The target was the Ras-associating domain of human Arf-GAP with Rho-GAP domain, ANK repeat and PH domain-containing protein 2.

Target sequence (residues unprefixed): GDLLIEVYVERKEPDCSIIIRISPVMEAEELTNDILAIKNIIPTKGDIWATFEVIENEELERPLHYKENVLEQVLRWSSLAEPGSAYLVVKRFLT

Starting antibody Fv (heavy chain H:, light chain L:, each numbered sequentially): VH: EVTLKESGPALVKPTQTLTLTCTFSGFSPGDLTIFDGWIRQPPGKALEWLANIMFSGNEVYNPSLKNRLTISKDTSKNQVVLTMTNMDPVDTATYYCARLDIRERIVWGQGTMVTVSS VL: DIQMTQSPSSLSASVGDRVTITCLASEDVYNILAWYQQKPGKAPKLLIYAADKLASGVPSRFSGSGSGTDYTLTISSLQPEDFATYYCQQFQFRRTTFGGGTKVEIK

Here is the predicted structure of the unmutated complex.
């Protein structure tokens, strides 16, 4: 069934996240677009927005592939050494 | 099934600092949470949210009580701790801890009554 | 910050009555909203989650509805054990907020 996730917008700071319900079939592109809509963010021409996975204790930050299944990735966090070090953030690629 | 239990003093004098601990038990391996939080309820009054600690580690506070609250967690002890400074008789309330997990399960502790008086 | 305005603050009803309680959010909470029942001296008990889904063990006379900013808890046929105070809570934003509560008294 559907699950709740916390998603940060632009930065991992205390007031920069929302809680959203995601389906078992939701892909990363859909999540990115849903977050932009909820936050009323209209991308500027040339901006590339994506959902990034961050695992702080492994110093890992990667954009999810646009067809990647979000729920499958979040559920894999339970197997991390420090599951609390992982989060999702929707942000632009930096030049 | 996860169970939450609040512990701390039943009586606190004005100006003192209150420390409350929520202890979690009965959870399954691999359970993922969204947040743990604290709520209070003065006698005969409405529920008031105090603070959440997100699974990702960020702390979120009720802005009307800012600078008086600190929330932290100790994963090795399965505990979440709330500290509230400069207690006043108006802070007399039942204090609850609660957890929201990714399956939208919401679990509350039974509550602990804290009286603030001289 | 999202404000939750719950109405009415209290009501009296007879056994068998249909009771409706509303929560108005100051902005869309995307159905990430719960309803609780609280009896004196007890912790709140979850009735409804996801705005319209019945929690385990809750009698079917309870139902939730609504979307956007307007949410409703309905008790289709009030029973003596239903006198209690009812609260809504949103947690779409991590600063969770409660409605002010509705005290339901049985005539």
């Amino acid at each position: 069934g559907d699950l709740l996730i916390e998603v940060y917008v632009e930065r991992k700071e205390p007031d920069c996240s929302i809680i959203i319900r995601i389906s078992p079939v939701m892909e990363a592109e859909e999540l990115t677009n849903d977050i932009l809509a909820i936050k009323n963010i209209i991308p500027t021409k040339g901006d590339i927005w994506a959902t990034f996975e961050v695992i702080e204790n492994e110093e890992l930050e990667r954009p999810l592939h646009y067809k990647e299944n979000v729920l499958e990735q979040v559920l894999r966090w339970s197997s991390l050494a420090e599951p609390g070090s992982a989060y999702l953030v929707v942000k632009r690629f930096l030049t | 099934e996860v169970t939450l239990k609040e512990s701390g003093p039943a009586l606190v004098k004005p100006t003192q600092t209150l420390t409350l601990t929520c202890t979690f038990s009965g959870f399954s391996p691999g359970d993922l949470t969204i947040f743990d939080g604290w709520i209070r309820q003065p006698p005969g009054k409405a529920l008031e949210w105090l603070a959440n600690i997100m699974f990702s580690g960020n702390e979120v506070y009720n802005p009307s009580l800012k600078n008086r609250l600190t929330i932290s967690k100790d994963t090795s002890k399965n505990q979440v701790v709330l500290t509230m400074t400069n207690m006043d008789p108006v802070d007399t309330a039942t204090y609850y801890c609660a957890r929201l997990d990714i399956r939208e399960r919401i679990v509350w502790g039974q509550g602990t009554m804290v009286t603030v008086s001289s | 910050d999202i404000q939750m305005t719950q109405s009415p603050s209290s009501l009296s009803a007879s056994v068998g009555d249909r009771v409706t309680i509303t929560c108005l959010a100051s902005e869309d909470v995307y159905n990430i909203l719960a309803w609780y029942q609280q009896k004196p001296g007890k912790a709140p008990k979850l009735l409804i989650y996801a705005a319209d889904k019945l929690a385990s063990g809750v009698p079917s006379r309870f139902s939730g509805s609504g979307s956007g900013t307007d949410y409703t808890l309905t008790i289709s046929s009030l029973q003596p054990e239903d006198f209690a105070t009812y609260y809504c809570q949103q947690f779409q934003f991590r600063r969770t907020t409660f409605g002010g509560g509705t005290k339901v008294e049985i005539k």

Every structure and binding outcome here was predicted by computation, and nothing was measured.

## Round 1: H:Met54 and L:Ile32

The edits were H:Met54 to Leu and L:Ile32 to Leu. The methionine had rested against Glu6, the isoleucine against Ile19 and Ile20. The pair was expected to hurt badly and was dropped. H:Leu54 still met Glu6, but L:Leu32 shifted to Arg21, while H:Ser56 and H:Asn58 stopped packing against Tyr8. That looser fit may explain the loss.

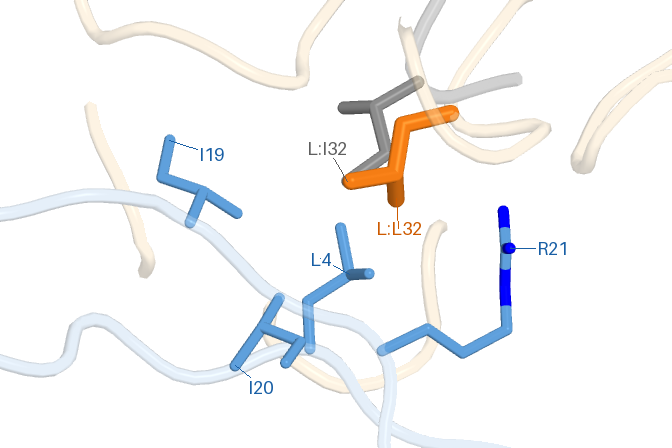
L:Ile32 to Leu near Ile19, Ile20 and Arg21, with the old side chain gray, the new one orange and target residues blue. In every panel, a dashed line is a polar contact in that particular model; the description keeps to bonds found in a majority of the models.

## Round 2: H:Asn58 and L:Phe91

H:Asn58 to Ile came with L:Phe91 to Tyr. The asparagine had hydrogen-bonded to Tyr8 and the Glu13 backbone, while the phenylalanine grazed Leu4 and Ile19. Little change was expected, and the parent sequence stayed. H:Ile58 gave up both bonds but lay along the Lys12 to Pro14 loop, and L:Tyr91 remained peripheral. A new salt bridge from L:Arg94 to Glu6 may have compensated.

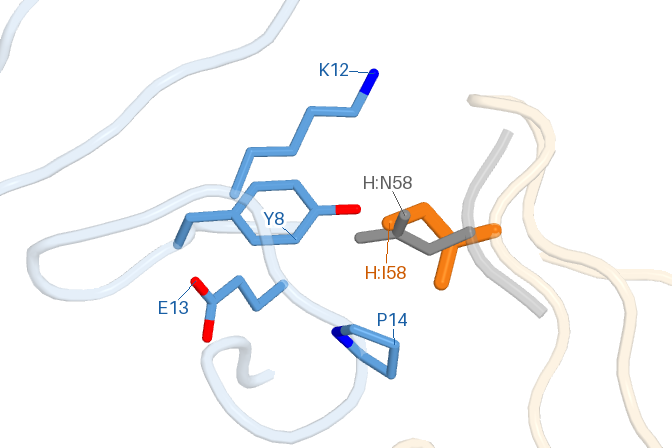
H:Asn58 to Ile beside Tyr8, Lys12, Glu13 and Pro14.

## Round 3: H:Met54 and H:Asn58

H:Met54 to Phe and H:Asn58 to Val replaced partners of Glu6 and Tyr8, respectively. They were expected to hurt and were not kept. The ring reached Ile19 as well as Glu6, but valine could not reproduce the asparagine's hydrogen bonds, and H:Ser56 lost its bond to Glu6. Extra packing apparently did not repay these polar losses.

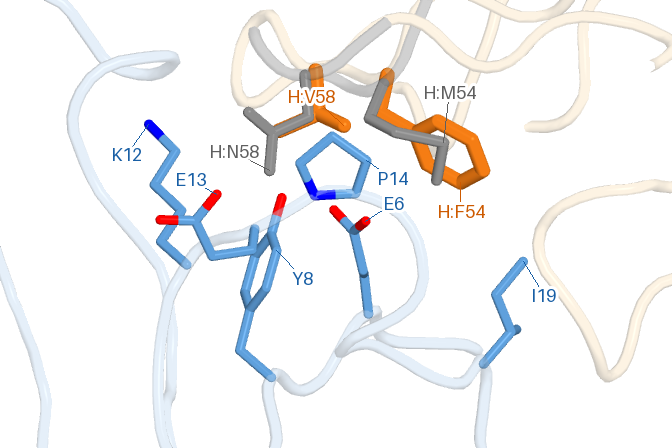
H:Asn58 to Val and H:Met54 to Phe among Glu6, Tyr8, Pro14 and Ile19.

## Round 4: H:Asn58 and H:Ile102

H:Asn58 to Thr, beside Tyr8 and Pro14, accompanied H:Ile102 to Trp, where isoleucine had touched Leu3 and paired backbones with Leu4. This was expected to hurt, so the parent sequence stood. Threonine kept the Tyr8 bond but not the one to Glu13, and tryptophan reached Leu75. Lost hydrogen bonding or the added bulk could have been responsible.

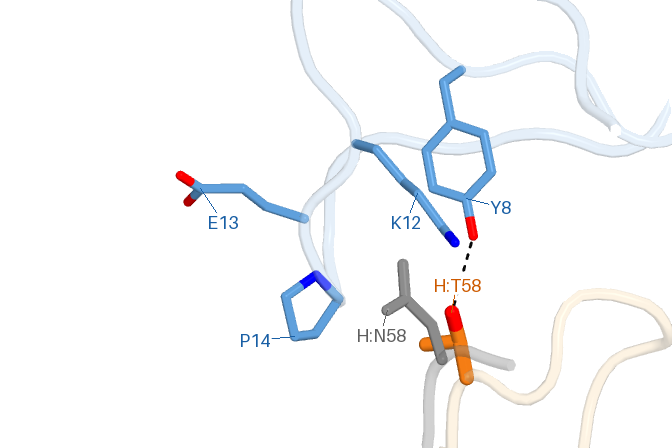
H:Asn58 to Thr with Tyr8, Glu13 and Pro14.

## Round 5: H:Gly30 and H:Ser56

Next came H:Gly30 to Ser and H:Ser56 to Met. The glycine had brushed Ser78, whereas H:Ser56 hydrogen-bonded to Glu6, Tyr8 and, through its backbone, Lys12. The edits were expected to hurt severely and were discarded. H:Ser30 found no stable partner, and H:Met56 turned to Trp77 and Gly84, losing all those bonds. Methionine was probably too long and nonpolar for this spot.

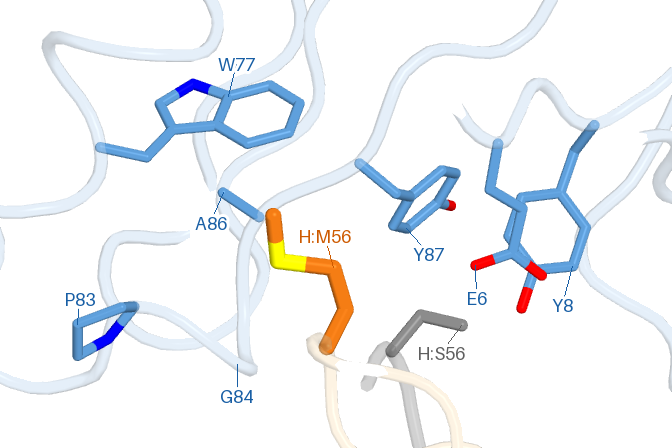
H:Ser56 to Met amid Glu6, Tyr8, Trp77 and Gly84.

## Round 6: L:Ile32 and L:Gln92

L:Ile32 to Leu returned, now with L:Gln92 to His. The isoleucine had contacted Ile19 and Ile20, and the glutamine had bonded to the Ile19 backbone. This combination was expected to help and became the parent sequence. Leucine added Leu4, while histidine preserved the bonds and took over Ile18 from L:Phe93. Fuller packing around intact hydrogen bonds was the likely benefit, and L:Leu32 was evidently not harmful in every setting.

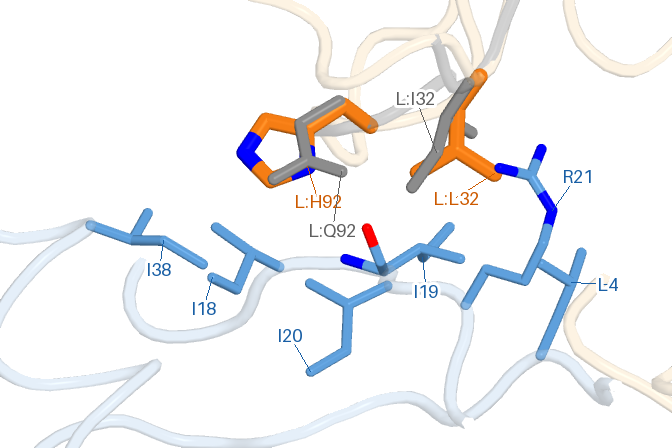
L:Ile32 to Leu and L:Gln92 to His near Leu4, Ile18, Ile19 and Ile20.

## Round 7: H:Glu59 and H:Glu104

H:Glu59 to Lys was paired with H:Glu104 to Asp. The first glutamate had skimmed Pro14, and the second touched Leu4 and formed a salt bridge with Arg21. Expected to hurt, the pair was set aside. Both new residues kept those contacts, but L:Asn31 lost its backbone bond to Arg21, perhaps because the shorter aspartate repositioned the arginine.

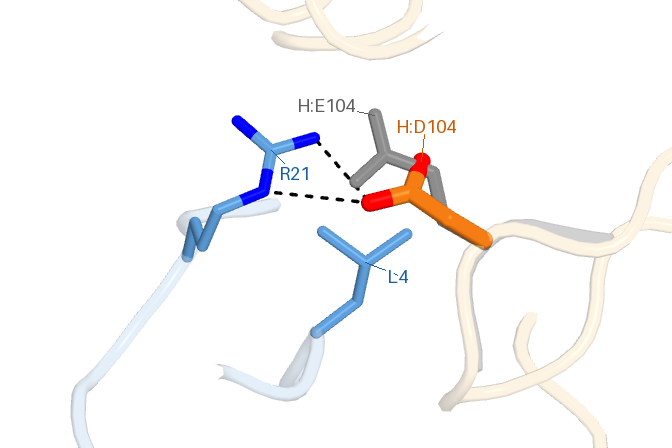
H:Glu104 to Asp beside Leu4 and Arg21.

## Round 8: H:Ile102 and L:His92

H:Ile102 to Phe and L:His92 to Met altered residues that paired backbones with Leu4 and Ile19, respectively. They were expected to hurt, leaving the parent sequence in place. Both pairings survived, with phenylalanine adding Leu3 and methionine adding Ile38. However, the histidine's side-chain bond to the Ile19 backbone disappeared, a plausible cost.

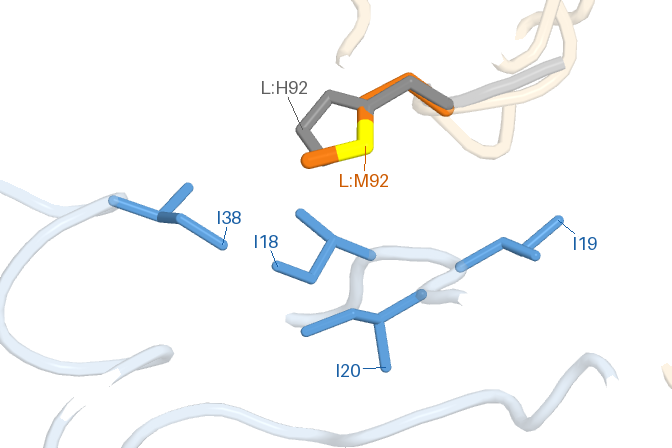
L:His92 to Met with Ile18, Ile19, Ile20 and Ile38.

## Round 9: H:Ser56 and L:Phe91

This round combined H:Ser56 to Thr with L:Phe91 to Tyr. The serine had bonded to Glu6, Tyr8 and Lys12, and the phenylalanine scarcely reached Ile19. The edits were expected to help, and both were carried forward. Threonine retained the Tyr8 and Lys12 bonds, though not the Glu6 bond, and tyrosine replaced L:Leu32 against Leu4. Modest enlargement may have improved the fit at either site.

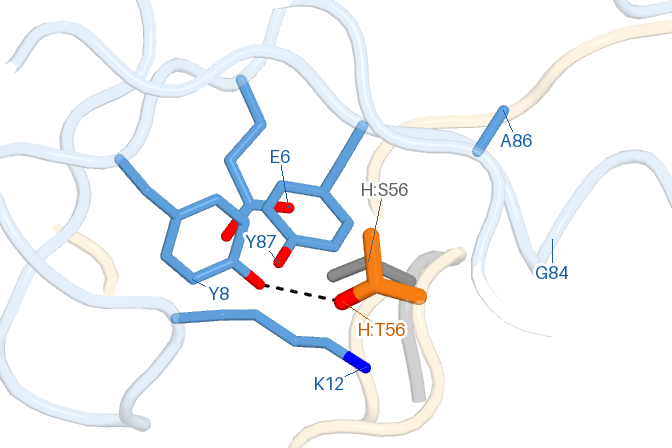
H:Ser56 to Thr near Glu6, Tyr8 and Lys12.

## Round 10: H:Thr56 and L:Arg94

H:Thr56 to Val removed a hydroxyl bonded to Tyr8, and L:Arg94 to Lys replaced a neighbor of Pro14 and Asp15. Together they were expected to hurt and were rejected. Lysine gained a Glu6 salt bridge and a Ser17 hydrogen bond, but valine only packed against Tyr8, Lys12 and Tyr87. Since valine resembles threonine in shape, the missing hydroxyl was a reasonable suspect.

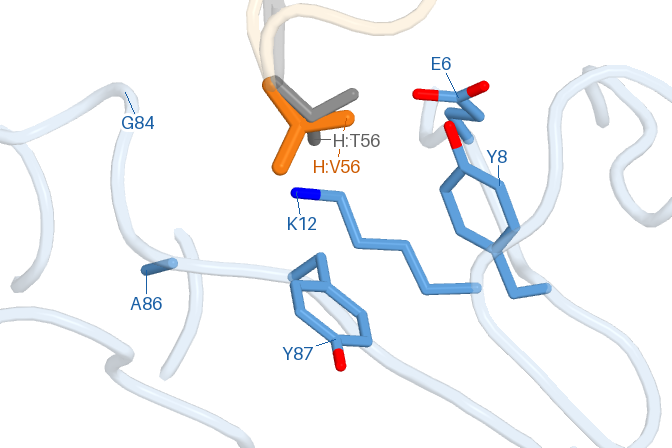
H:Thr56 to Val beside Tyr8, Lys12 and Tyr87.

## Round 11: H:Glu59 and L:Asn31

H:Glu59 to Lys, at the fringe of Pro14, was tried with L:Asn31 to Asp, where the backbone had bonded to Arg21. They were expected to make little difference and were not adopted. Both contacts persisted, probably because neither relied much on the side chain.

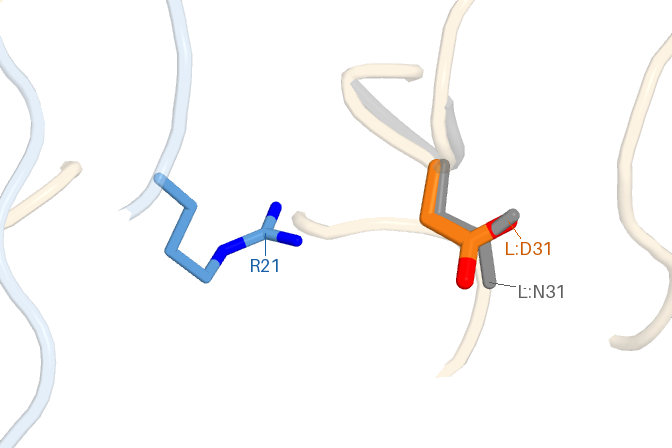
L:Asn31 to Asp next to Arg21.

## Round 12: H:Glu59 and L:Phe93

H:Glu59 to Lys then accompanied L:Phe93 to Ser. The glutamate had only glanced off Pro14, and the ring off Ile18 and Ile19. This pairing was expected to hurt, and the parent sequence held. Lysine still grazed Pro14, and serine only Ile19. Such small contact changes did not explain the result.

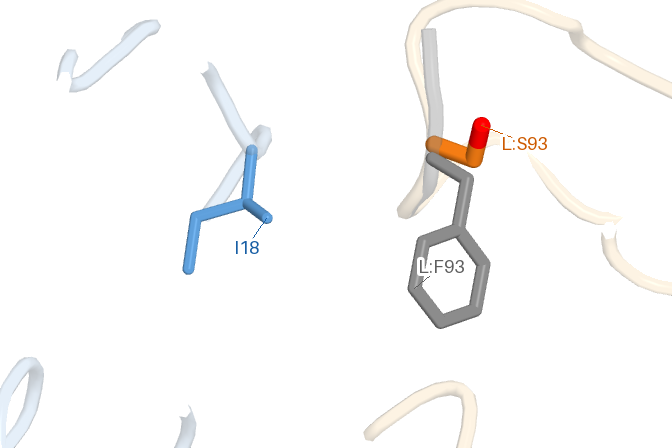
L:Phe93 to Ser near Ile18.

## Round 13: H:Met54 and L:Arg94

H:Met54 to Phe and L:Arg94 to Pro replaced a methionine against Glu6 and an arginine against Pro14 and Asp15. The expected effect was neutral, so neither was retained. Phenylalanine added Ile19 and proline moved to Ser17, while H:Leu32 left the helix at Val74 and Ser78. Gains and losses may have cancelled.

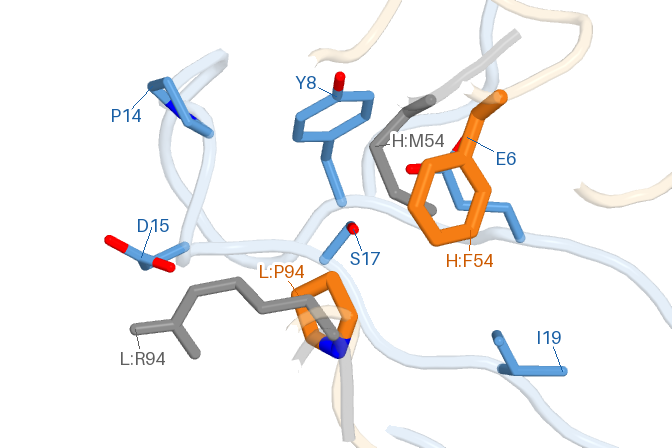
L:Arg94 to Pro and H:Met54 to Phe among Glu6, Pro14, Ser17 and Ile19.

## Round 14: L:Tyr30 and L:His92

L:Tyr30 to Met joined L:His92 to Val. The tyrosine had leaned on Ile38, and the histidine touched Ile18 and bonded to Ile19. The edits were expected to hurt slightly and were dropped. Methionine maintained the Ile38 contact, but valine kept only the backbone pairing, again suggesting that the histidine side chain mattered.

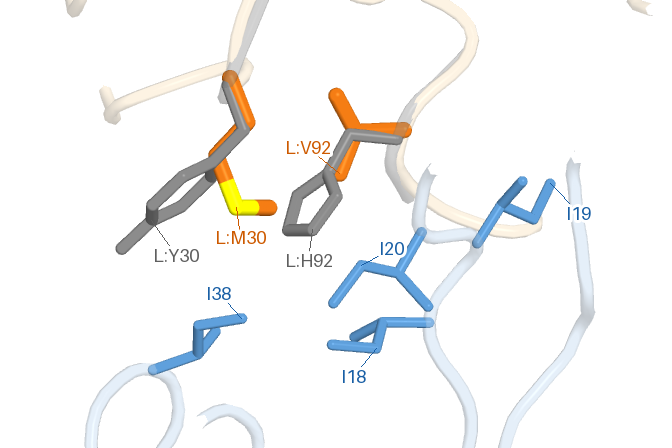
L:His92 to Val and L:Tyr30 to Met with Ile18, Ile19 and Ile38.

## Round 15: L:Phe93 and L:Arg94

L:Phe93 to Ser and L:Arg94 to Pro removed a ring that brushed Ile18 and Ile19 and an arginine bonded to the Pro14 backbone. They were expected to help slightly and entered the parent sequence. Serine hardly met Ile19, proline sat against Ser17, and L:Leu32 lost Ile19. The contacts offered no clear reason, though these adjacent edits may have favored a suitable loop shape together.

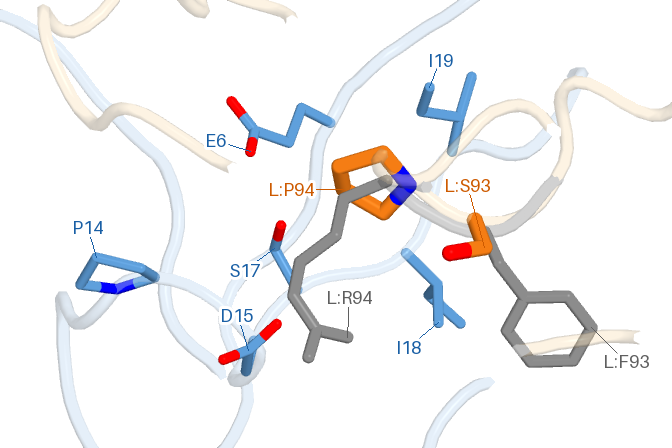
L:Arg94 to Pro and L:Phe93 to Ser near Pro14, Asp15, Ser17 and Ile19.

## What the predictions favored

Best sequence overall: VH: EVTLKESGPALVKPTQTLTLTCTFSGFSPGDLTIFDGWIRQPPGKALEWLANIMFTGNEVYNPSLKNRLTISKDTSKNQVVLTMTNMDPVDTATYYCARLDIRERIVWGQGTMVTVSS VL: DIQMTQSPSSLSASVGDRVTITCLASEDVYNLLAWYQQKPGKAPKLLIYAADKLASGVPSRFSGSGSGTDYTLTISSLQPEDFATYYCQQYHSPRTTFGGGTKVEIK

This design carried H:Thr56, L:Leu32, L:Tyr91, L:His92, L:Ser93 and L:Pro94. Together these edits were expected to help greatly relative to the start, and the interface was modelled with confidence.

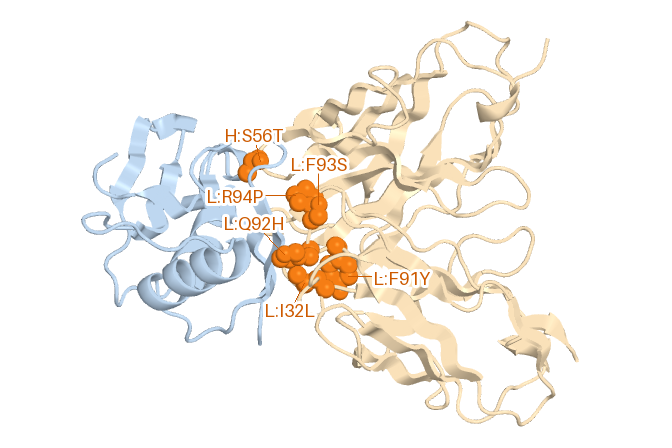
The final complex, with the target pale blue, the binder pale orange and side chains changed from the start as orange spheres.

The predictions favored backbone pairing with the target's strands, H:Ile102 with Leu4 and L:His92 with Ile19, surrounded by hydrophobic side chains at H:Ile34, H:Phe35 and H:Leu100. Nonpolar or aromatic residues at H:Leu32, H:Phe55 and L:Tyr30 covered the helices. Among polar contacts, they favored a small hydroxyl-bearing residue at H:56 and an amide at H:58 for Tyr8, and histidine at L:92 for the Ile19 backbone. Salt bridges joined H:Glu104 to Arg21 and L:Arg95 to Asp15.

Because edits came in pairs, individual preferences remained inferences. With that caution, the predictions argued against nonpolar residues at H:56 or L:92, large aromatics at H:102, leucine at H:54 and a shorter acid at H:104.